# Side-chain swaps in an antibody Fv modelled against ferredoxin VI

The starting design was an antibody Fv placed against a short helical stretch and the neighbouring loops of ferredoxin VI from Caulobacteraceae. Every structure and outcome described here was predicted by computation, and binding was never measured.

Target sequence: MPAVTFIQTDGTRQIVRIQAGASLMEAAVRAGVPGIEAKCRGGCACVTCHVYIEPHWRSELGAPSAMEESMLDFTAAVDARSRLSCQVRVTRACHGLIVQVPAEQRVLGL

Starting design: VH: QVQLKQSGPGLVQPSQSLSITCTVSGFSLTLYNVHWVRQSPGKGLEWLGVIYAIGISEYNTPFTSRLSINKDNSKSQVFFKMNSLQSNDTAIYYCARDQRGSPTTLGYWGQGTLVTVSA VL: DILLTQSPVILSVSPGERVSFSCRASQSIGTNLHWYQQRTNGSPRLLIKYASTSVSGIPSRFSGSGSGTDFTLSINSVESEDIADYYCQQRGGLVMTFGAGTKLELK

Predicted complex (target, then binder):
């Protein structure tokens, strides 16, 4: 199973082994990774699953879809690395993926 | 080819309303957000708000009581309406969309609509 | 709101010279800083995104650097077509803001 490392803003690291084909958000929530939530029922209608992933991983993860890009405009602290973890599928080639968790998530009122 | 075409220039009397239609082509309003920005000599470039692909609008704080942004996805039109205009609302008003792959950027801009609020 | 302060207000240079534009943010915005060119009577044009990332179709003489609060746009050899106003913009927070601009003019 690919191993993914989640890094908090304080530098705390968590290594999570993920079933290939799972979403990054589902794995993080199941493992209890602080700062990633699935409050919007996975519909990409909220932004509680914002993470940072280095762009060179796009060859393995794919680029964000147009819908993911539009939803990232909701998030605070967006930069070139920003992804919605509910939209990221983990494959066996993702072993060693480093995911940085933002300090805060924006919560939509719906 | 992405395009945003705005309805033409306006002369507005004080305390009246401004309406601008931004007609888009080359992309779907169900997939992209459209921002509104104005430019004036006194305040430069000023973000007014956004309508998101999912249909939710957000407004910059000074405008929340008098600005509404709506859209018709099937007509590819975004509707900007601002009430209670005063002389300091004289500006060029733009609609804009992000650069593909680059959220928070404004890679595509309308041609601008000059709005003059008469004294 | 995050204030962006651009300096100088006006840059006057000769063709072929290197120029730099400064943008300082009132708090850290990471790399969420974008640069625009606006020619007379034109709409803004995105030049550099995320502080230093190239935009397709923009001449290679344009480059950007910086992170946190201090950002620089550079033109390594100014051409006459570069006469314009230049703006920085951020949305590291939820309210998008712009700098007041720097005017580039030729001597």
């Amino acid at each position: 199973m690919p191993a993914v490392t989640f890094i908090q803003t304080d530098g705390t690291r968590q290594i999570v082994r993920i079933q290939a084909g799972a979403s990054l958000m589902e794995a993080a929530v199941r493992a209890g990774v602080p700062g990633i939530e699935a409050k919007c029922r996975g519909g990409c209608a909220c932004v509680t699953c914002h993470v940072y992933i280095e762009p060179h991983w796009r060859s393995e993860l794919g680029a964000p879809s147009a819908m993911e890009e539009s939803m990232l405009d909701f998030t605070a602290a967006v930069d070139a690395r920003s992804r919605l973890s509910c939209q990221v599928r983990v494959t066996r080639a993702c072993h060693g993926l480093i995911v940085q968790v933002p300090a805060e998530q924006r919560v939509l009122g719906l | 080819q992405v395009q945003l075409k705005q309805s033409g220039p306006g002369l507005v009397q004080p305390s009246q309303s401004l309406s601008i239609t931004c007609t888009v082509s080359g992309f779907s309003l169900t997939l992209y957000n459209v921002h509104w920005v104005r430019q004036s000599p006194g305040k430069g470039l000023e973000w007014l708000g956004v309508i998101y692909a999912i249909g939710i609008s957000e407004y910059n704080t000074p405008f929340t009581s008098r600005l509404s942004i709506n859209k018709d996805n099937s007509k590819s039109q975004v509707f900007f309406k601002m009430n209670s205009l005063q002389s300091n609302d004289t500006a060029i008003y733009y609609c804009a969309r992000d650069q593909r792959g680059s959220p928070t950027t404004l890679g595509y801009w309308g041609q601008g609509t000059l709005v003059t609020v008469s004294a | 709101d995050i204030l962006l302060t651009q300096s100088p207000v006006i840059l006057s240079v000769s063709p072929g010279e290197r120029v730099s534009f400064s943008c300082r943010a009132s708090q850290s915005i990471g790399t969420n800083l974008h640069w625009y060119q606006q020619r007379t009577n034109g709409s803004p044009r995105l030049l550099i995104k995320y502080a230093s990332t190239s935009v397709s179709g923009i001449p290679s003489r344009f480059s950007g650097s910086g992170s946190g609060t201090d950002f620089t746009l550079s033109i390594n050899s100014v051409e006459s077509e570069d006469i314009a106003d230049y703006y920085c913009q951020q949305r590291g927070g939820l309210v998008m803001t712009f700098g007041a601009g720097t005017k580039l003019e030729l001597k």

Residues are numbered sequentially along each chain, not by an antibody scheme. Binder residues are marked heavy-chain or light-chain, and all others belong to the target.

At the centre of the site, target D73 took hydrogen bonds from heavy-chain N33 and H35 and formed a salt bridge with light-chain R91. Heavy-chain Y52 and I54 covered target F74, while the third heavy-chain loop ran past E69, L72 and V78. The light chain lay along the loop from A77 to A80, and both chains reached R106. Each step was made on the baseline, meaning the best design found up to that point.

## Step 1: light-chain G93N

Light-chain G93, which had no stable contact with the target, was replaced by asparagine. Predicted affinity was essentially unchanged, and the starting design remained the baseline. The asparagine found no partner either. New contacts elsewhere, including a salt bridge from heavy-chain R100 to target E69, brought no net benefit.

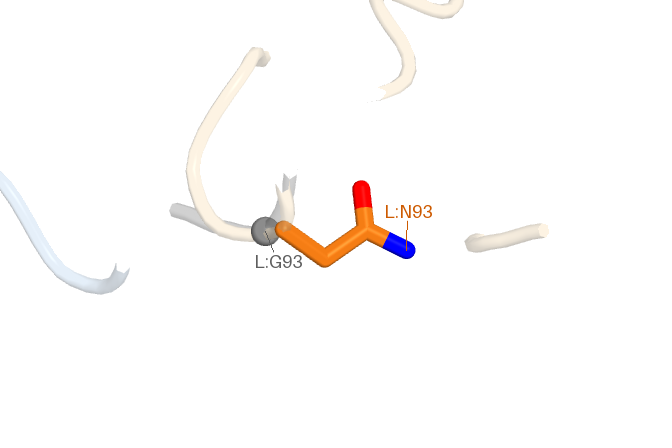
Light-chain G93N, with the old side chain in gray and the new in orange; target residues, blue in the close-ups, are too distant to appear here. Here and below, any dashes link polar atoms that lie close in one sampled model; the text follows the consensus of the predictions, so the two can differ.

## Step 2: heavy-chain D98R and light-chain L94G

Heavy-chain D98, close to the similarly charged E69, became arginine, and light-chain L94, which rested on R106, became glycine. Predicted affinity rose sharply, and both swaps entered the baseline.

The arginine lay against E69 and S70, forming a salt bridge with the former and hydrogen bonds with the latter and the backbone of A66. The glycine only grazed R106. Turning a repulsion between carboxylates into an attraction probably explained much of the gain, although this step did not separate the two swaps.

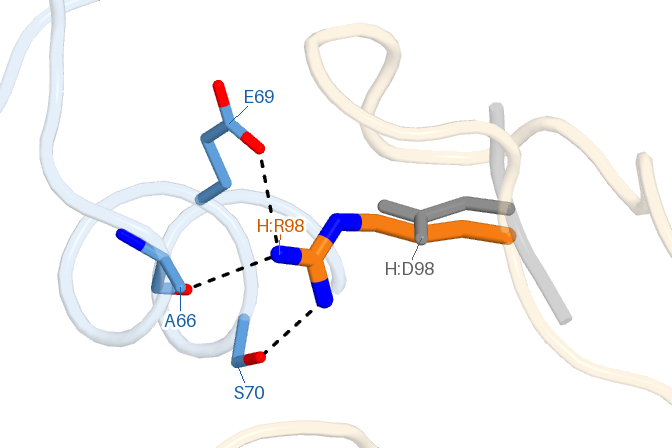
Heavy-chain D98R with target A66, E69 and S70.

## Step 3: heavy-chain L31I and Y52I

Isoleucine replaced both heavy-chain L31, whose backbone hydrogen-bonded to S70, and heavy-chain Y52, which lay against F74. The variant scored level with the baseline and was set aside. Heavy-chain I31 kept the backbone bond and touched A66, while heavy-chain I52 met F74 and L108. The extra nonpolar contact may have been offset by the loss of the hydrogen bond between heavy-chain N33 and target D73.

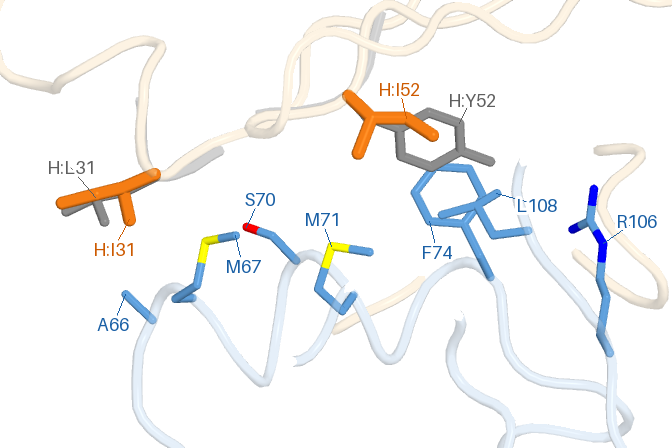
Heavy-chain L31I and Y52I among target residues including A66, S70, F74 and L108.

## Step 4: light-chain R91K and G93F

Light-chain R91, which held D73 by a salt bridge and a hydrogen bond to its backbone, became lysine. Light-chain G93, at the fringe of T75, A76, A77 and R106, became phenylalanine. There was no clear predicted gain or loss, and neither swap was kept.

The lysine hydrogen-bonded to the backbone of D73 and T75, without the salt bridge, and the ring leaned on A76 and R106. Another long, positively charged donor could apparently stand in for arginine, at least alongside the phenylalanine.

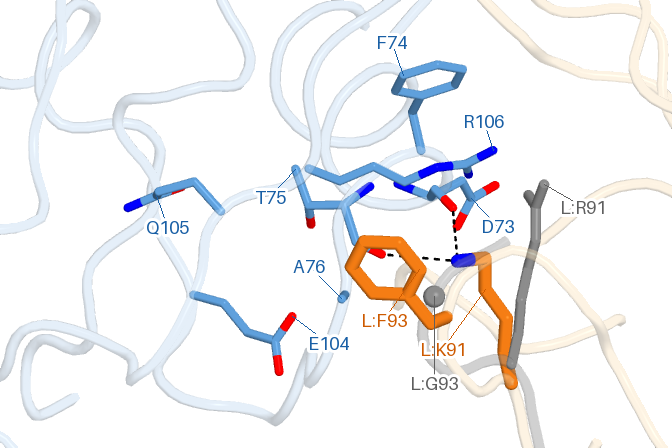
Light-chain R91K and G93F near target D73, T75, A76 and R106.

## Step 5: light-chain G93N

Asparagine was tried again at light-chain G93, which in this baseline skimmed T75 to A77 and R106. Predicted affinity held steady, so the glycine stayed. Once more the asparagine formed no lasting contact.

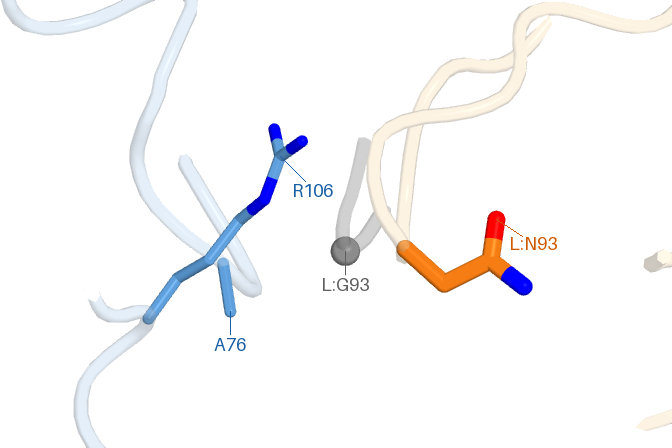
Light-chain G93N with target A76 and R106.

## Step 6: light-chain R91Y and G93D

Tyrosine took the place of light-chain R91, the partner of D73, and aspartate that of the lightly engaged light-chain G93. The pair scored below the baseline and was dropped. The tyrosine rested on D73 without the arginine's hydrogen bond or salt bridge, and the aspartate sat near the negative charge of E104. The missing bonds, the new repulsion or both could have been responsible.

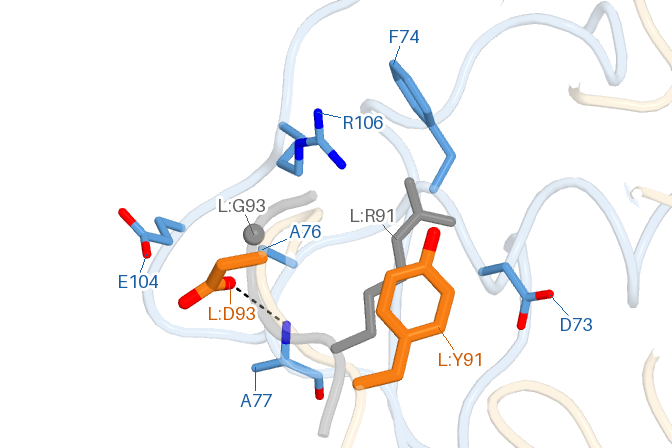
Light-chain R91Y and G93D among target D73, F74, E104 and R106.

## Step 7: heavy-chain R100Q

Heavy-chain R100, then in only marginal contact with E69, was swapped for glutamine. Predicted affinity hardly moved, and the arginine was retained. The glutamine was just as loosely associated with E69, suggesting that the charge at this position contributed little in this baseline.

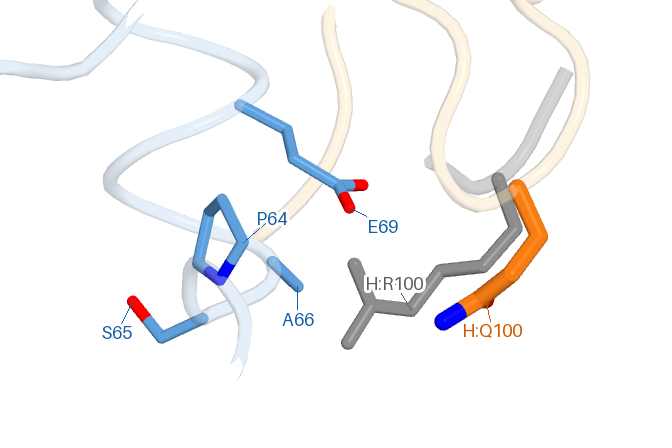
Heavy-chain R100Q beside target P64, S65, A66 and E69.

## Step 8: heavy-chain E58Q and P103G

Heavy-chain E58, salt-bridged to R106, became glutamine, and heavy-chain P103, seated on E69 and L72, became glycine. The result scored about the same as the baseline, which was left unchanged. The glutamine merely brushed G109 and the glycine D73, and heavy-chain T104 lost a backbone hydrogen bond to D73. The contacts did not explain why these losses cost so little.

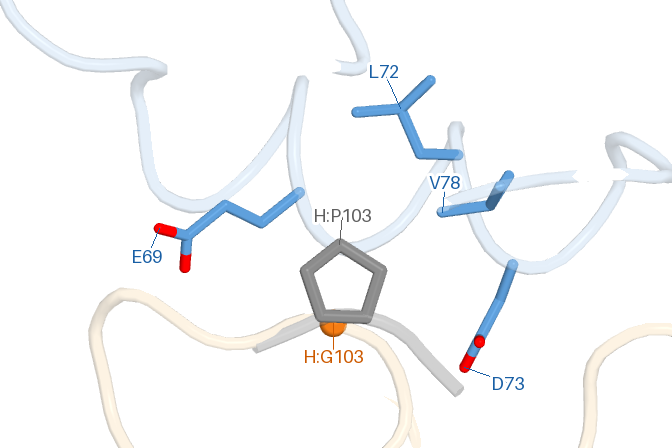
Heavy-chain P103G with target E69, L72, D73 and V78.

## Step 9: heavy-chain T30S

Heavy-chain T30, which scarcely reached M67, was trimmed to serine. The prediction was indifferent to the swap, and it was not carried forward. Serine made the same glancing contact, so the missing methyl group probably had little role at the interface.

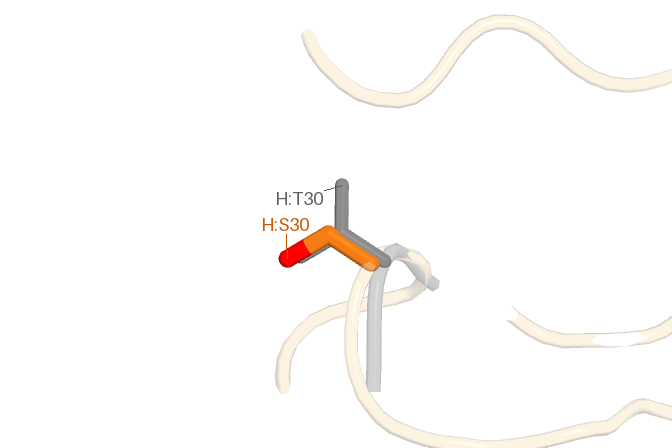
Heavy-chain T30S, with no target residue near enough to be drawn.

## Step 10: heavy-chain E58F

Phenylalanine replaced heavy-chain E58, the salt-bridge partner of R106. Predicted affinity was higher, and this design became the baseline.

The ring settled on L108. Elsewhere, heavy-chain Y52 gained a hydrogen bond to the backbone of D73, and heavy-chain P103 moved from E69 and L72 to V78. Salt bridges on a protein surface often yield little because water competes for both charges, so covering a leucine may have been the more useful role for this position. That reading also fitted step 8, where glutamine gave up the bridge, added no real packing and brought no evident change.

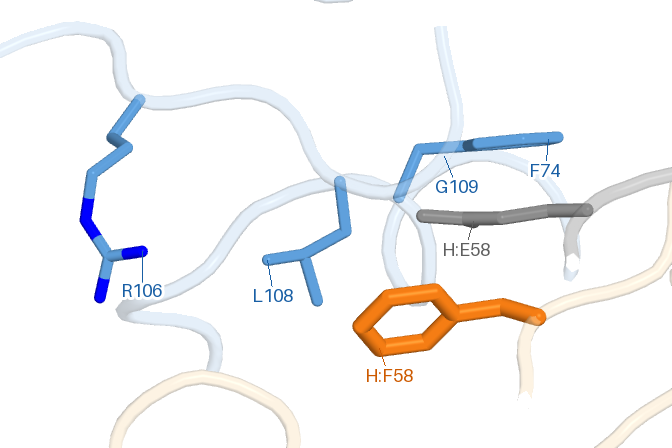
Heavy-chain E58F with target F74, R106, L108 and G109.

## Step 11: heavy-chain S57A

Heavy-chain S57, which made no persistent contact with the target, became alanine. Predicted affinity stayed where it was, as did the baseline. The alanine likewise remained out of contact.

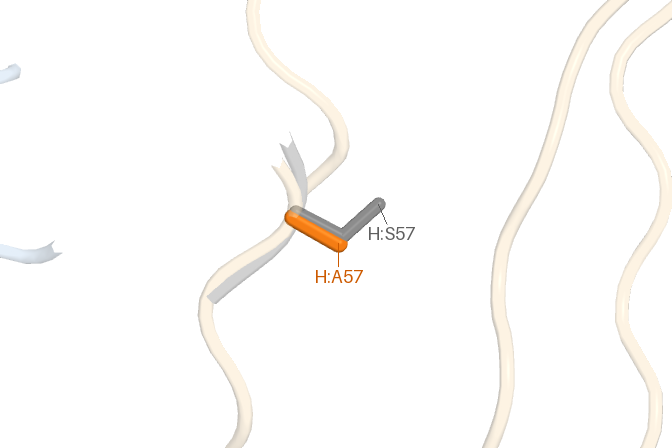
Heavy-chain S57A, with no target residue within drawing distance.

## Step 12: heavy-chain Y32T

Heavy-chain Y32, which lay against A66, was exchanged for threonine. This brought a predicted loss, and the tyrosine was kept. Threonine only just reached S70. Although heavy-chain L31 took up contact with A66, heavy-chain F58 left L108 and light-chain G93 lost its backbone hydrogen bond with A76. The large ring may therefore have helped to set the position of the whole Fv.

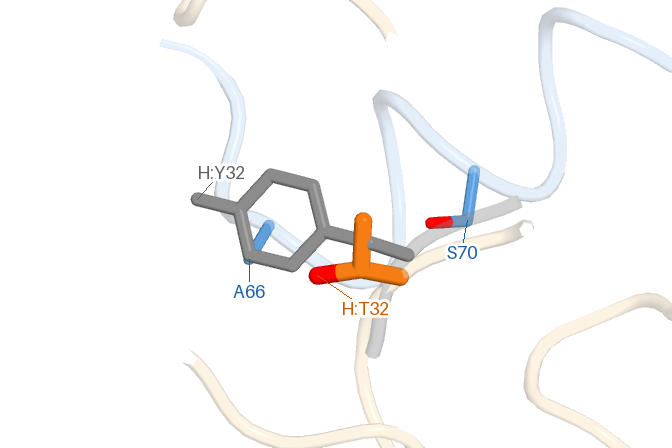
Heavy-chain Y32T beside target A66 and S70.

## Step 13: light-chain Y50K and R91N

Light-chain Y50, resting on A80, became lysine. Light-chain R91, by now hydrogen-bonded to the backbone of D73, T75 and A76, became asparagine. Predicted affinity fell steeply, and both swaps were discarded.

The lysine made only faint contact with V78 and D79, the asparagine had no steady partner, and heavy-chain Y52 lost its hold on D73. Asparagine was probably too short to reach the target backbone, though removing the tyrosine could also have contributed.

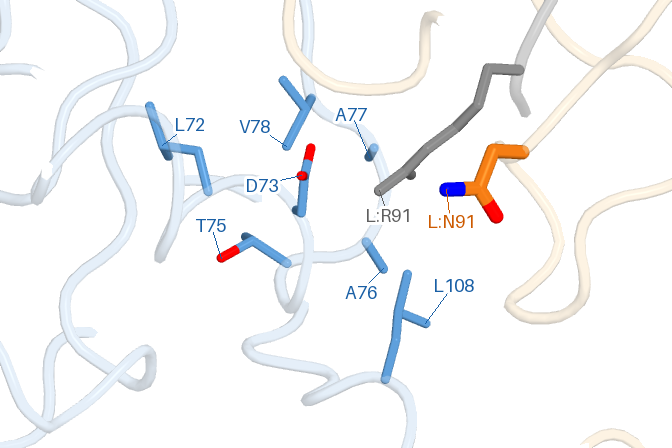
Light-chain R91N among target residues including D73, T75, A76 and V78.

## Step 14: light-chain R91I

Light-chain R91, with its bonds to the backbone of D73, T75 and A76, was next changed on its own to isoleucine. The variant scored far below the baseline and was not kept.

Isoleucine hardly met D73 and F74, the Fv shifted on the target, and heavy-chain Y52 again parted from D73. This single swap tied the loss to the position. A hydrocarbon side chain cannot donate hydrogen bonds to backbone carbonyls, and those bonds appeared to anchor the binder.

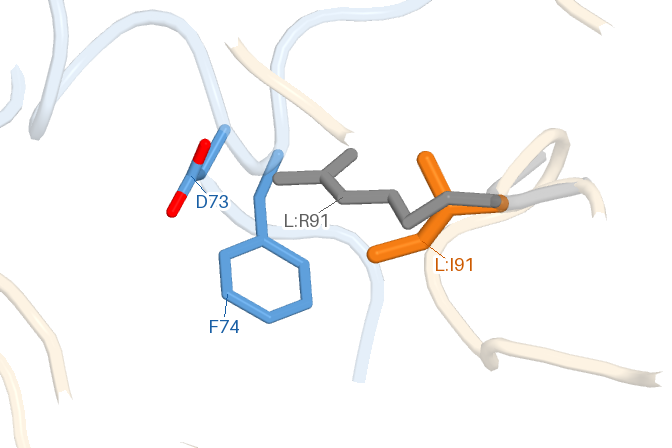
Light-chain R91I with target D73 and F74, the old binder superimposed on the new pose.

## Step 15: light-chain R91P and G93F

Proline replaced light-chain R91, the donor to the backbone of D73, T75 and A76. Phenylalanine replaced light-chain G93, whose own backbone bonded to that of A76. Predicted affinity was lower, and the baseline stood.

The proline made no stable contact, while the phenylalanine lay on A77. Loss of the arginine's hydrogen bonds was again the likely cause. The drop was milder than with isoleucine, but whether the ring cushioned it could not be told from the paired swaps.

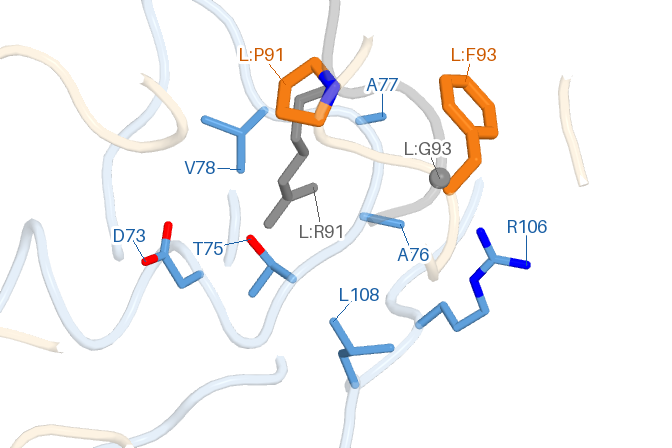
Light-chain R91P and G93F near target D73, T75, A76 and A77.

## Step 16: heavy-chain R98G

Heavy-chain R98, engaged with A66, E69 and S70, was changed to glycine. A large predicted loss followed, and the arginine stayed. Glycine had no hold on the target, and a new contact between heavy-chain R100 and target E69 did not compensate. Because glycine brought back no negative charge, the result implied that the arginine's own bonds mattered, beyond any relief of repulsion in step 2.

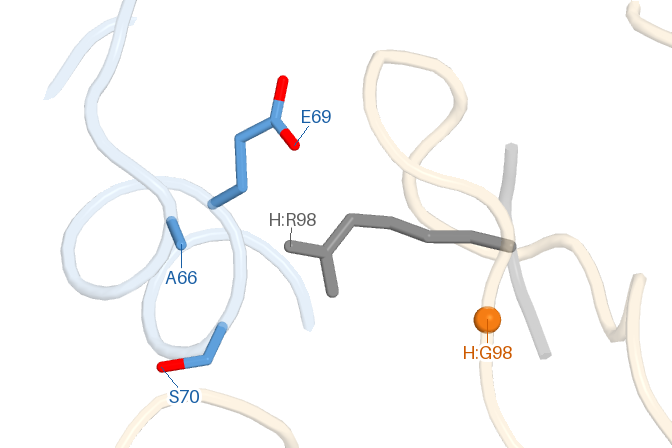
Heavy-chain R98G with target A66, E69 and S70.

## Step 17: heavy-chain P103I

Heavy-chain P103, which in this baseline sat against V78, was swapped for isoleucine. The design scored above the baseline and replaced it.

Isoleucine spanned E69, L72, D73 and V78, a surface that proline had covered only in part. Target D73 gained a hydrogen bond from heavy-chain H35 while losing those from heavy-chain N33 and Y52, and heavy-chain I56 reached L110. Fuller packing by a branched, nonpolar side chain was the likely source of the gain. Glycine had been tolerated here in step 8, consistent with proline making little use of this surface.

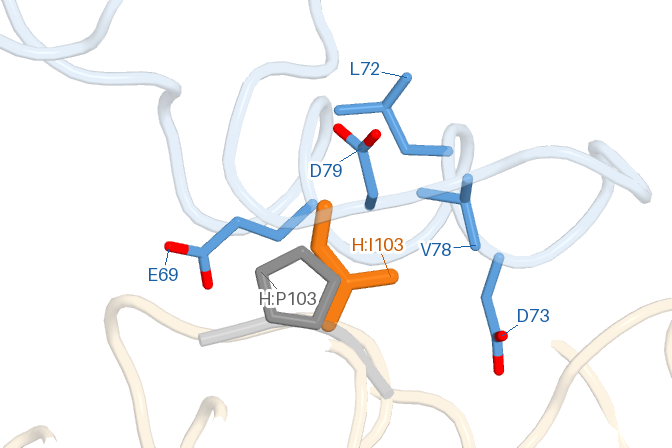
Heavy-chain P103I with target E69, L72, D73, V78 and D79.

## Step 18: heavy-chain F58L

Heavy-chain F58, now lying across L108 and G109, became leucine. Predicted affinity was about equal, and phenylalanine remained in the baseline. Leucine covered the same residues, which suggested that nonpolar bulk mattered here more than an aromatic ring.

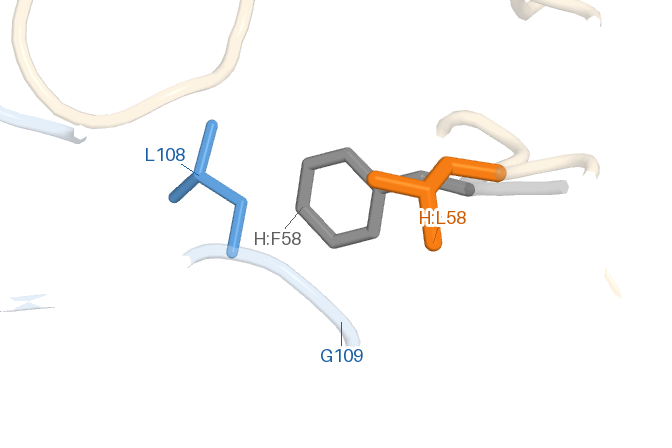
Heavy-chain F58L beside target L108 and G109.

## The design carrying heavy-chain E58F, D98R and P103I and light-chain L94G

The best design overall came from step 17. It scored far above the starting design, and its interface was predicted with confidence.

Final design: VH: QVQLKQSGPGLVQPSQSLSITCTVSGFSLTLYNVHWVRQSPGKGLEWLGVIYAIGISFYNTPFTSRLSINKDNSKSQVFFKMNSLQSNDTAIYYCARRQRGSITTLGYWGQGTLVTVSA VL: DILLTQSPVILSVSPGERVSFSCRASQSIGTNLHWYQQRTNGSPRLLIKYASTSVSGIPSRFSGSGSGTDFTLSINSVESEDIADYYCQQRGGGVMTFGAGTKLELK

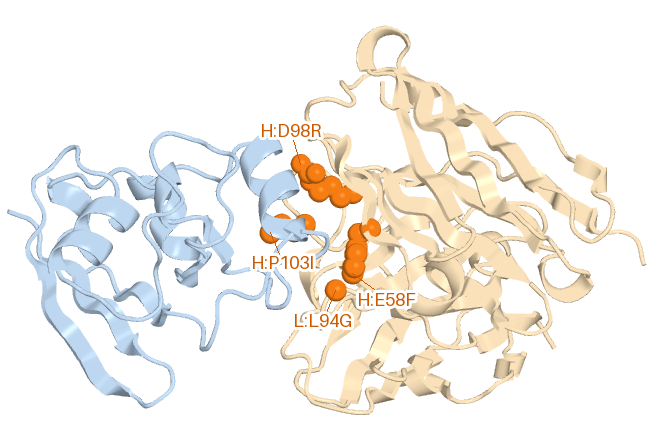
The whole final complex, with the target in pale blue, the binder in pale orange and the side chains that differ from the start as orange spheres.

## What the predictions favored

The predictions favored two long, positively charged side chains against this acidic site. Heavy-chain R98 paired with target E69 and bonded to A66 and S70, while light-chain R91 engaged D73 and the backbone of T75 and A76. Lysine was tolerated at the light-chain position in a paired swap, but every design with an uncharged residue there had lower predicted affinity.

Around these anchors, nonpolar packing was preferred: isoleucine at heavy-chain 103 against L72 and V78, phenylalanine or leucine at heavy-chain 58 against L108, and the tyrosine ring at heavy-chain 32 against A66. Small swaps at the periphery, such as those at heavy-chain 30 and 57, made little difference.

On these predictions, a binder should avoid stripping either anchor of its charge and reach, or shrinking the residue over A66. It should probably also avoid acidic side chains beside target E69 or E104, although that evidence came only from paired swaps.